# Designing a nanobody against an Lrp/AsnC ligand binding domain

The target is an Lrp/AsnC ligand binding domain-containing protein from Shimia.

Target sequence: MSTCVFIQIRCRPGTTYRVAEEIALKEIHSELFSTSGEYDLLMKLYIPKDADVGKYINEKLLDIDGIERTLTTLTFKAF

Starting nanobody, numbered sequentially: QVQLVESGGGLVQAGGSLRLSCAASGRTDGLLSMGWFRQAQGKEREFVATIQFSGGDTYYTNSVKGRFTISRDDATNTVYLQMNSLKPEDTAIYYCAADAQLDFDIGIFRGQYDYWGQGTQVTVSS

All structures and binding outcomes here are computed predictions, and none has been measured.

## Step 1: tyrosine 59 to tryptophan, phenylalanine 109 to histidine

Problem: The binder's Tyr59 (CDR2) rests against target Lys55, and its Phe109 (CDR3) against target Ile67 through Thr70. What does changing both rings do?

Solution: Predicted binding is stronger, making this the current lead. Trp59 also reaches target Asn58, while His109 leaves Thr70. The broader tryptophan ring may help, but either mutation could be responsible.

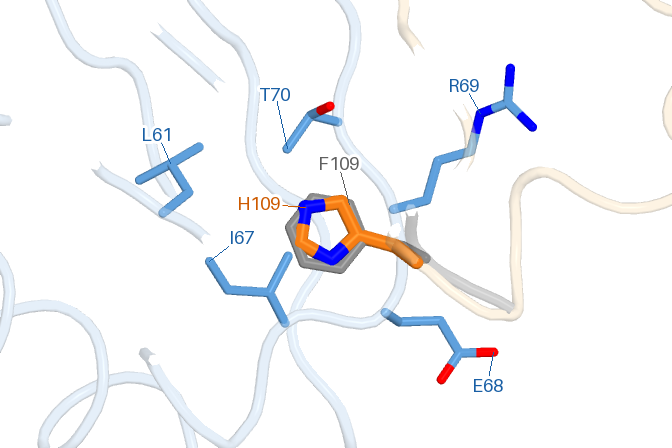
Phenylalanine 109 to histidine near target Leu61 and Ile67 through Thr70, with the old side chain gray, the new orange and target residues blue. The close-ups each come from a single predicted structure, whose polar contacts are dashed; a bond that most other predictions lack is treated as absent in the text.

## Step 2: isoleucine 106 to proline, glycine 111 to tryptophan

Problem: In CDR3, Ile106 touches target Gly54 and Asn58, and Gly111's backbone hydrogen-bonds to target Glu68 and Arg69. Can the loop take these replacements?

Solution: The predicted effect is strongly negative, so both are dropped. No reliable bound structure emerges. Proline may distort the loop, or tryptophan may crowd the target strand.

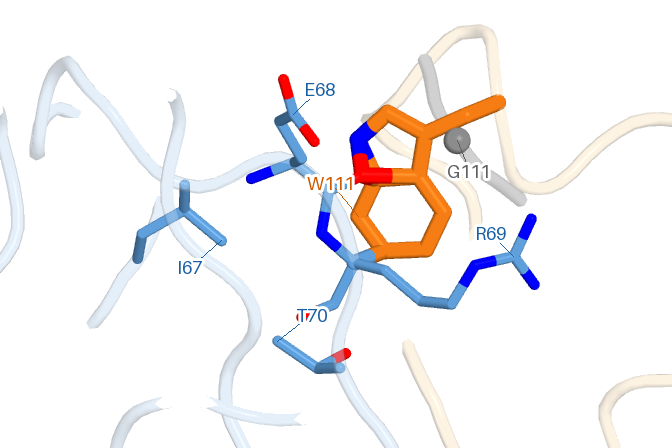
Glycine 111 to tryptophan near target Ile67 through Thr70.

## Step 3: serine 33 to tyrosine, isoleucine 106 to serine

Problem: Ser33 (CDR1) has no stable partner, while Ile106 meets the target helix at Gly54 and Asn58. What if one grows and the other shrinks?

Solution: The modelled interaction gets much stronger, and both mutations join the current lead. Tyr33 hydrogen-bonds to target Asn58, as does the binder's Gly107 backbone, and Ser106 touches target Ile57. Although some bonds to target Arg69 and Thr70 disappear, the pair probably fits the helix more closely.

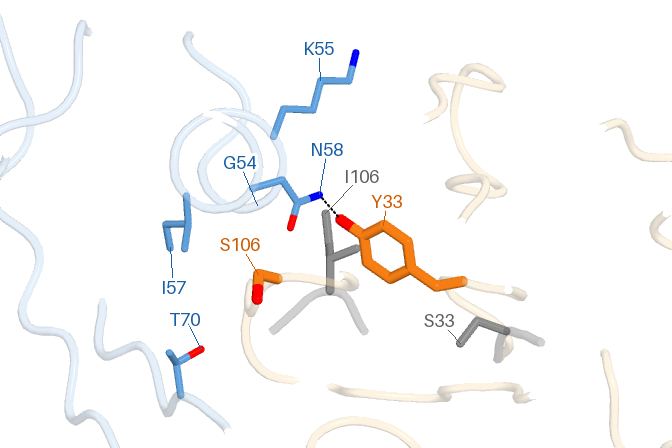
Serine 33 to tyrosine and isoleucine 106 to serine near target Gly54, Ile57 and Asn58.

## Step 4: isoleucine 108 to valine, histidine 109 to tryptophan

Problem: In CDR3, Ile108 lies against target Asn58, Leu61 and Leu62, and His109 against target Leu61, Ile67 and Arg69. Can bulk shift between these neighbors?

Solution: Predicted binding is far weaker, and the current lead stays. The binder's placement becomes uncertain. Valine may underfill the hydrophobic patch, or tryptophan overfill it.

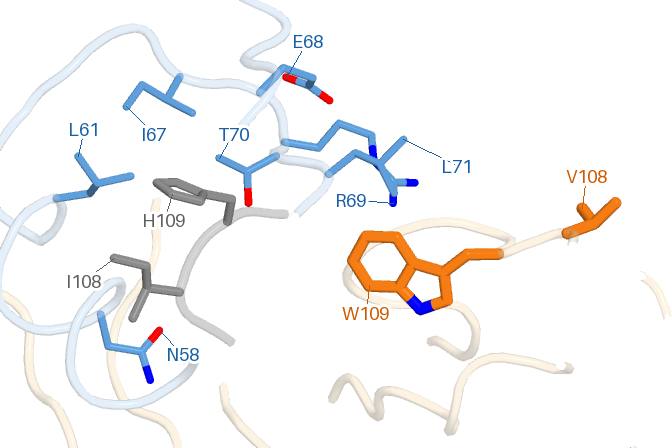
Isoleucine 108 to valine and histidine 109 to tryptophan, laid onto the earlier pose near target Asn58, Leu61 and Ile67.

## Step 5: arginine 110 to glutamate, glutamine 112 to serine

Problem: Arg110 (CDR3) forms a salt bridge with target Glu68 but sits near positive Arg12. Gln112 touches target Arg69 and hydrogen-bonds to Thr70's backbone. How do charge reversal and shortening fare?

Solution: The pair is predicted to weaken binding sharply and is discarded. Both new residues only graze the target. Glutamate probably repels Glu68, and serine may be too short.

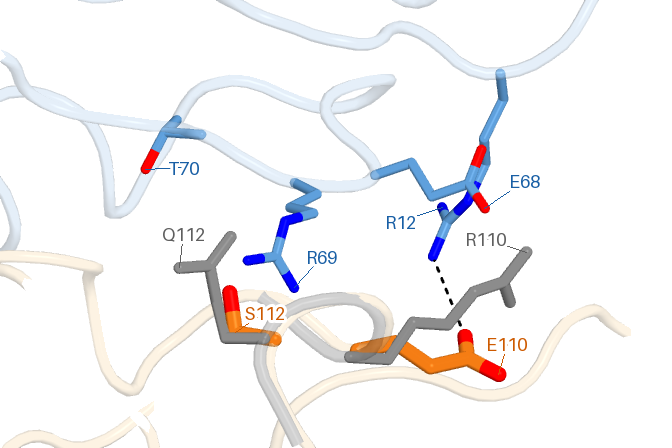
Arginine 110 to glutamate and glutamine 112 to serine near target Arg12 and Glu68 through Thr70.

## Step 6: glutamine 112 to asparagine

Problem: Gln112 meets the target strand at Arg69 and Thr70. What does a shorter amide do?

Solution: The predicted effect is positive, and Asn112 enters the current lead. It keeps those contacts and adds a hydrogen bond to Thr70's side chain, suggesting a better-placed amide.

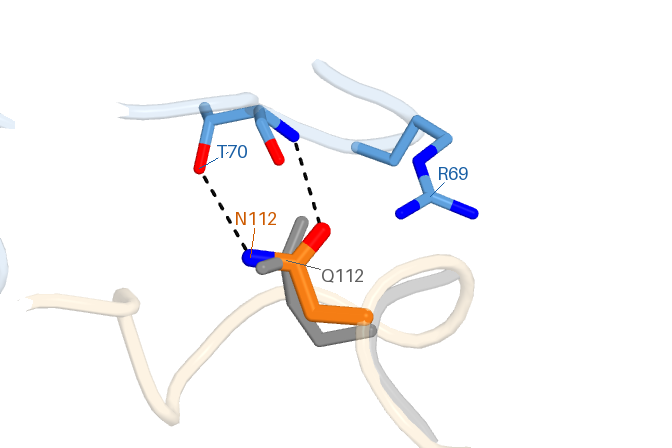
Glutamine 112 to asparagine near target Arg69 and Thr70.

## Step 7: tyrosine 33 to phenylalanine, serine 106 to phenylalanine

Problem: Binder Tyr33 and Ser106 both hydrogen-bond to target Asn58 in the current lead. Can nonpolar rings substitute?

Solution: The modelled interaction gets weaker, so neither is kept. Phe106 touches target Gly54, Ile57 and Thr72, and its backbone bonds to Asn58. However, Phe33 loses contact and the binder's Gly107 lets go of Asn58. The extra packing apparently cannot replace the lost polar contacts.

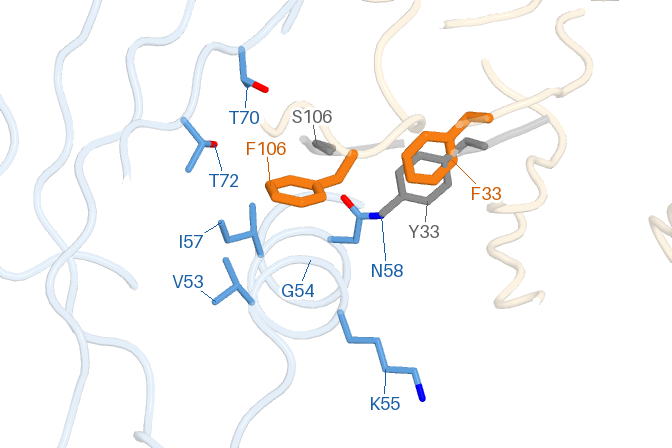
Tyrosine 33 to phenylalanine and serine 106 to phenylalanine near target Gly54, Ile57, Asn58 and Thr72.

## Step 8: tryptophan 59 to tyrosine, phenylalanine 104 to tyrosine

Problem: Binder Trp59 covers target Lys55, Asn58 and Glu59, while Phe104 (CDR3) covers target Val53, Thr72 and Leu74. Does tyrosine suit these sites?

Solution: Predicted binding is much weaker, and the pair is dropped. Tyr104 keeps its packing and adds a backbone hydrogen bond to Thr72. Tyr59 misses Glu59, and binder Asp57 loses its salt bridge to Lys55, so suspicion falls on position 59.

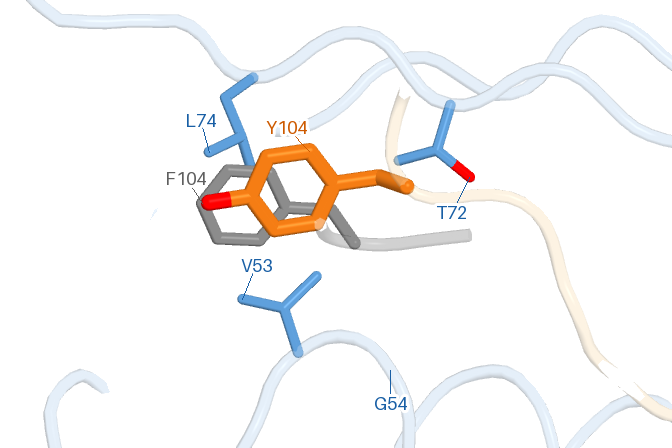
Phenylalanine 104 to tyrosine near target Val53, Thr72 and Leu74.

## Step 9: aspartate 57 to glutamate, asparagine 112 to serine

Problem: Asp57 (CDR2) pairs with target Lys55, and Asn112 contacts target Arg69 and Thr70. Does side-chain length matter here?

Solution: The predicted effect is strongly negative, leaving the current lead unchanged. Glu57 keeps the salt bridge but approaches negative target Glu59, while Ser112 again loses hold of the strand. Either could contribute.

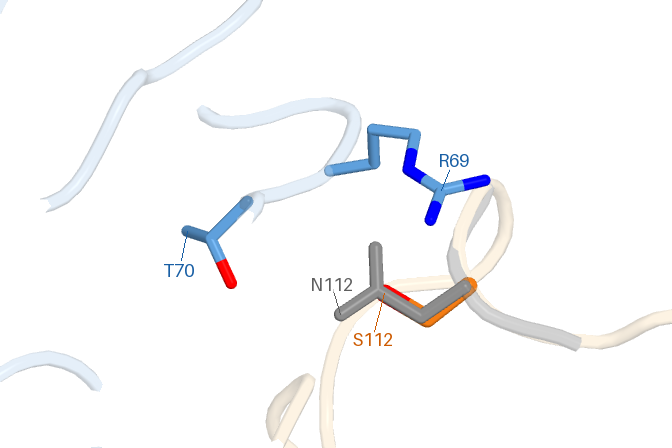
Asparagine 112 to serine near target Arg69 and Thr70.

## Step 10: phenylalanine 104 to tyrosine, arginine 110 to glutamine

Problem: Binder Phe104 sits on target Val53, Thr72 and Leu74, and Arg110 pairs with target Glu68 near Arg12. What follows from adding a hydroxyl and removing a charge?

Solution: Predicted binding is about the same, so the current lead stands. Tyr104's backbone bonds to Thr72. Gln110 replaces the salt bridge with a hydrogen bond and avoids the like-charge pairing with Arg12, so gains and losses may cancel.

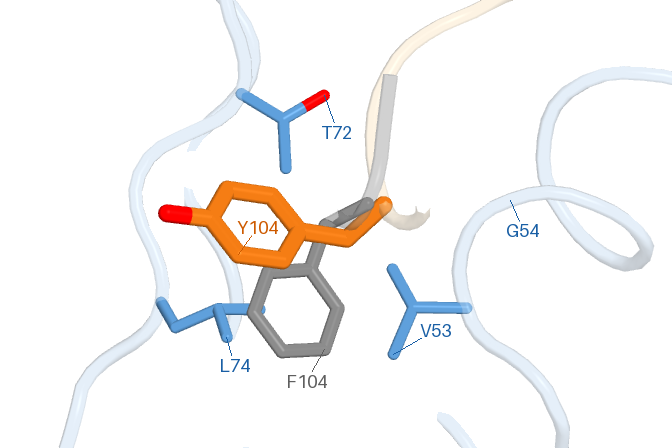
Phenylalanine 104 to tyrosine near target Val53, Thr72 and Leu74.

## Step 11: tryptophan 59 to tyrosine

Problem: Binder Trp59 spans target Lys55, Asn58 and Glu59. What does tyrosine do on its own?

Solution: It is predicted to weaken binding greatly and is not kept. Contact with Glu59 disappears, and binder Asp57 trades its Lys55 salt bridge for proximity to negative target Asp52. This mutation alone could account for step 8.

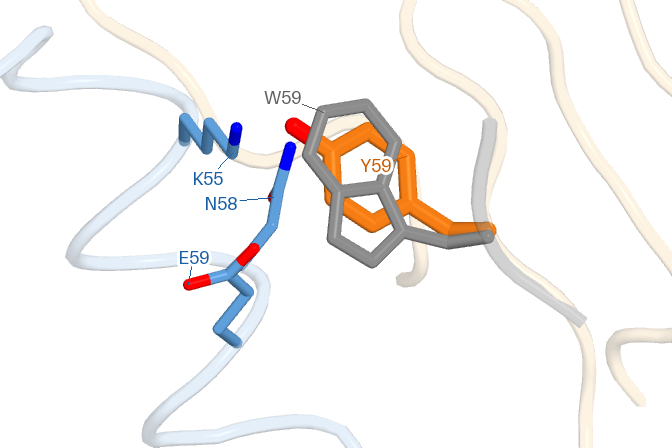
Tryptophan 59 to tyrosine near target Lys55, Asn58 and Glu59.

## Step 12: leucine 102 to serine, phenylalanine 104 to tyrosine

Problem: Leu102 (CDR3) has no lasting target contact, while Phe104 rests on target Val53, Thr72 and Leu74. How does a more polar pair fare?

Solution: The modelled interaction gets stronger, giving a new current lead. Ser102 remains unengaged, but Tyr104's backbone and binder Asp105 gain hydrogen bonds to Thr72. These may outweigh bonds lost to target Asn58 and Thr70, though neither mutation's share is isolated.

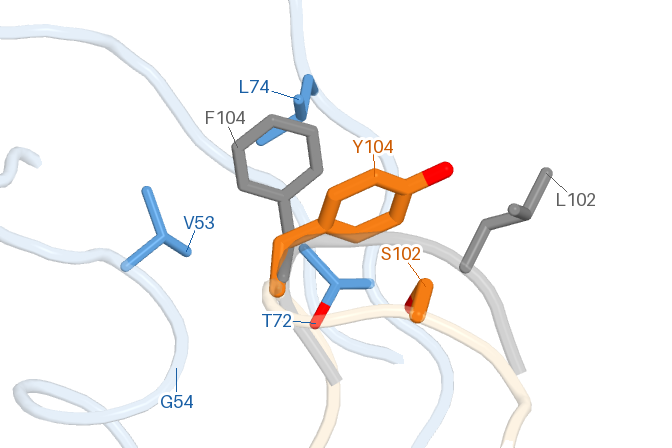
Leucine 102 to serine and phenylalanine 104 to tyrosine near target Val53, Thr72 and Leu74.

## Step 13: tryptophan 59 to threonine

Problem: Binder Trp59 lies along the target helix at Lys55, Asn58 and Glu59. Can a small polar residue serve?

Solution: Predicted binding is weaker, so tryptophan stays. Thr59 only brushes target Asn58 and Leu62, and binder Asp57 again loses its salt bridge. The large ring probably both covers the helix and helps position Asp57.

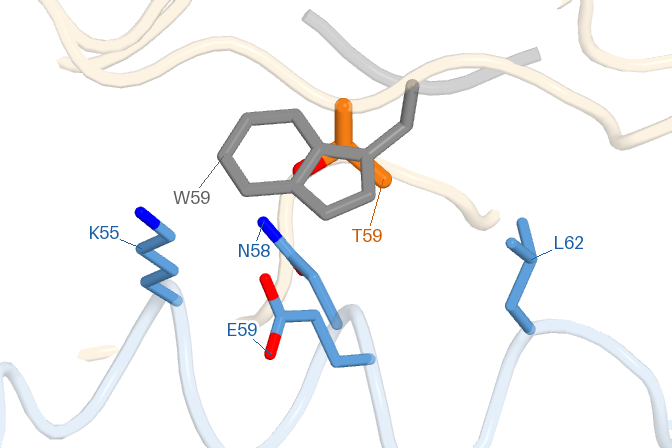
Tryptophan 59 to threonine near target Lys55, Asn58, Glu59 and Leu62.

## Step 14: serine 106 to glutamate

Problem: Binder Ser106 now touches target Thr70. What does a longer, charged side chain do?

Solution: The predicted effect is strongly negative, and serine remains. Glu106 reaches target Ile57 and hydrogen-bonds to Thr70, but binder Tyr104 and Asp105 lose their bonds to target Thr72. Accommodating glutamate likely displaces the loop.

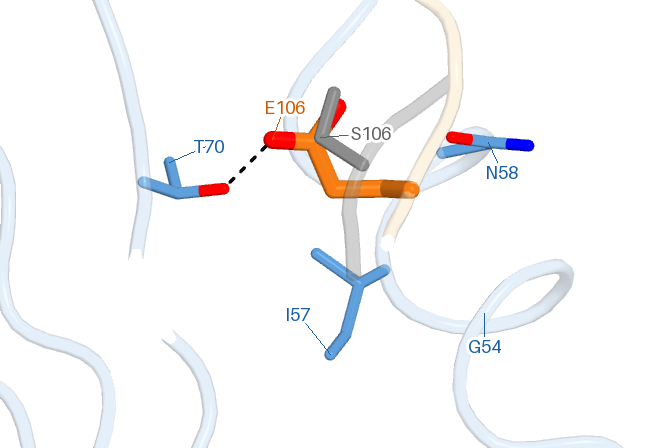
Serine 106 to glutamate near target Ile57, Asn58 and Thr70.

## Step 15: tyrosine 104 to aspartate

Problem: Binder Tyr104 covers target Val53, Thr72 and Leu74, with a backbone bond to Thr72. Can an acid replace the ring?

Solution: This mutation is predicted to weaken binding and is dropped. Asp104 forms a salt bridge with target Arg69, but the ring's packing and the loop's bonds to Thr72 vanish. The charge pair seems insufficient compensation.

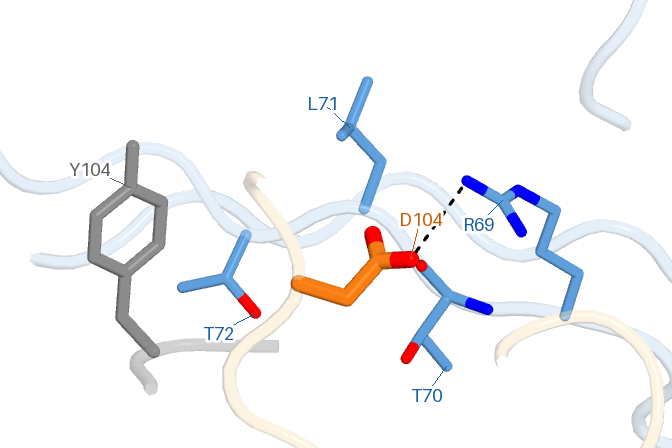
Tyrosine 104 to aspartate near target Arg69 through Thr72, with the old binder laid onto the new pose.

## Step 16: tryptophan 59 to tyrosine, glutamine 101 to glycine

Problem: Binder Trp59 contacts target Lys55, Asn58 and Glu59, while Gln101 (CDR3) only skims target Arg69. What happens when both shrink?

Solution: The modelled interaction gets weaker, and the current lead holds. Gly101 has no stable contact, Tyr59 misses Glu59, and binder Asp57 again nears target Asp52. Losing tryptophan is the likelier cause, given step 11.

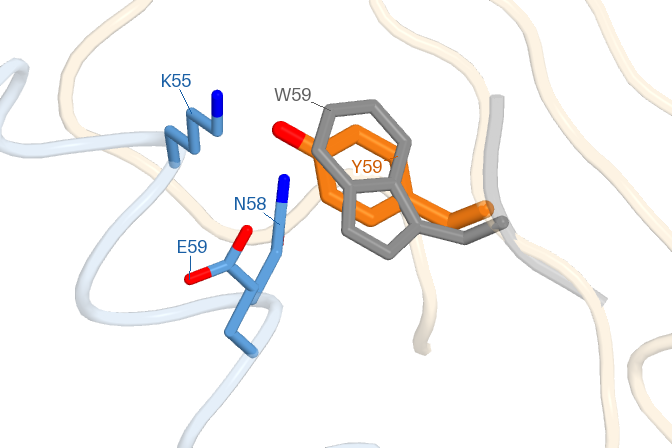
Tryptophan 59 to tyrosine near target Lys55, Asn58 and Glu59.

## Step 17: glutamine 52 to asparagine

Problem: Binder Gln52 (CDR2) makes only glancing contact with target Asp52. Does shortening it matter?

Solution: The predicted effect is neutral, and glutamine stays. Asn52 has no stable partner, suggesting this position contributes little.

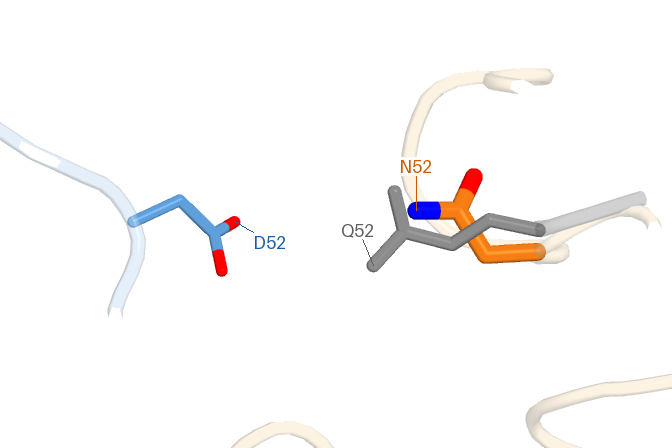
Glutamine 52 to asparagine near target Asp52.

## What this target wants

The best design comes from step 12 and carries Tyr33, Trp59, Ser102, Tyr104, Ser106, His109 and Asn112. Its modelled interface is confident, and predicted binding is far stronger than at the start.

Final sequence: QVQLVESGGGLVQAGGSLRLSCAASGRTDGLLYMGWFRQAQGKEREFVATIQFSGGDTWYTNSVKGRFTISRDDATNTVYLQMNSLKPEDTAIYYCAADAQSDYDSGIHRGNYDYWGQGTQVTVSS

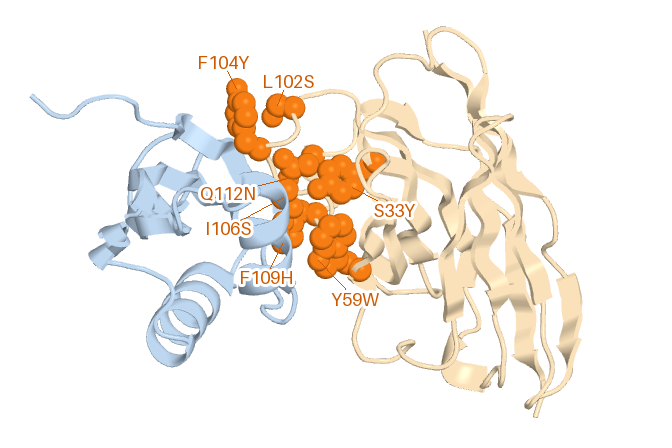
The final complex, with the target pale blue, the binder pale orange and side chains that differ from the start as orange spheres.

Along the target helix, the predictions favor a broad tryptophan at binder position 59, beside a short acid at 57 that pairs with target Lys55. They also favor Tyr33 hydrogen-bonding to target Asn58 together with a small serine at 106. Binder Ile108 and His109 cover the hydrophobic patch around target Leu61.

Along the target strand, they favor an aromatic ring at 104 over target Val53 and Leu74, with binder Asp105 bonding to Thr72. Facing target Glu68 through Thr70, they favor a hydrogen-bond donor at 110, backbone bonding from Gly111 and a short amide at 112.

The predictions argue against shrinking Trp59 or placing acids at 104 or 106, even when new contacts appear. Proline or phenylalanine at 106, valine at 108, tryptophan at 109 or 111, glutamate at 57 or 110, phenylalanine at 33 and serine at 112 also warrant caution, though each is tested only in pairs.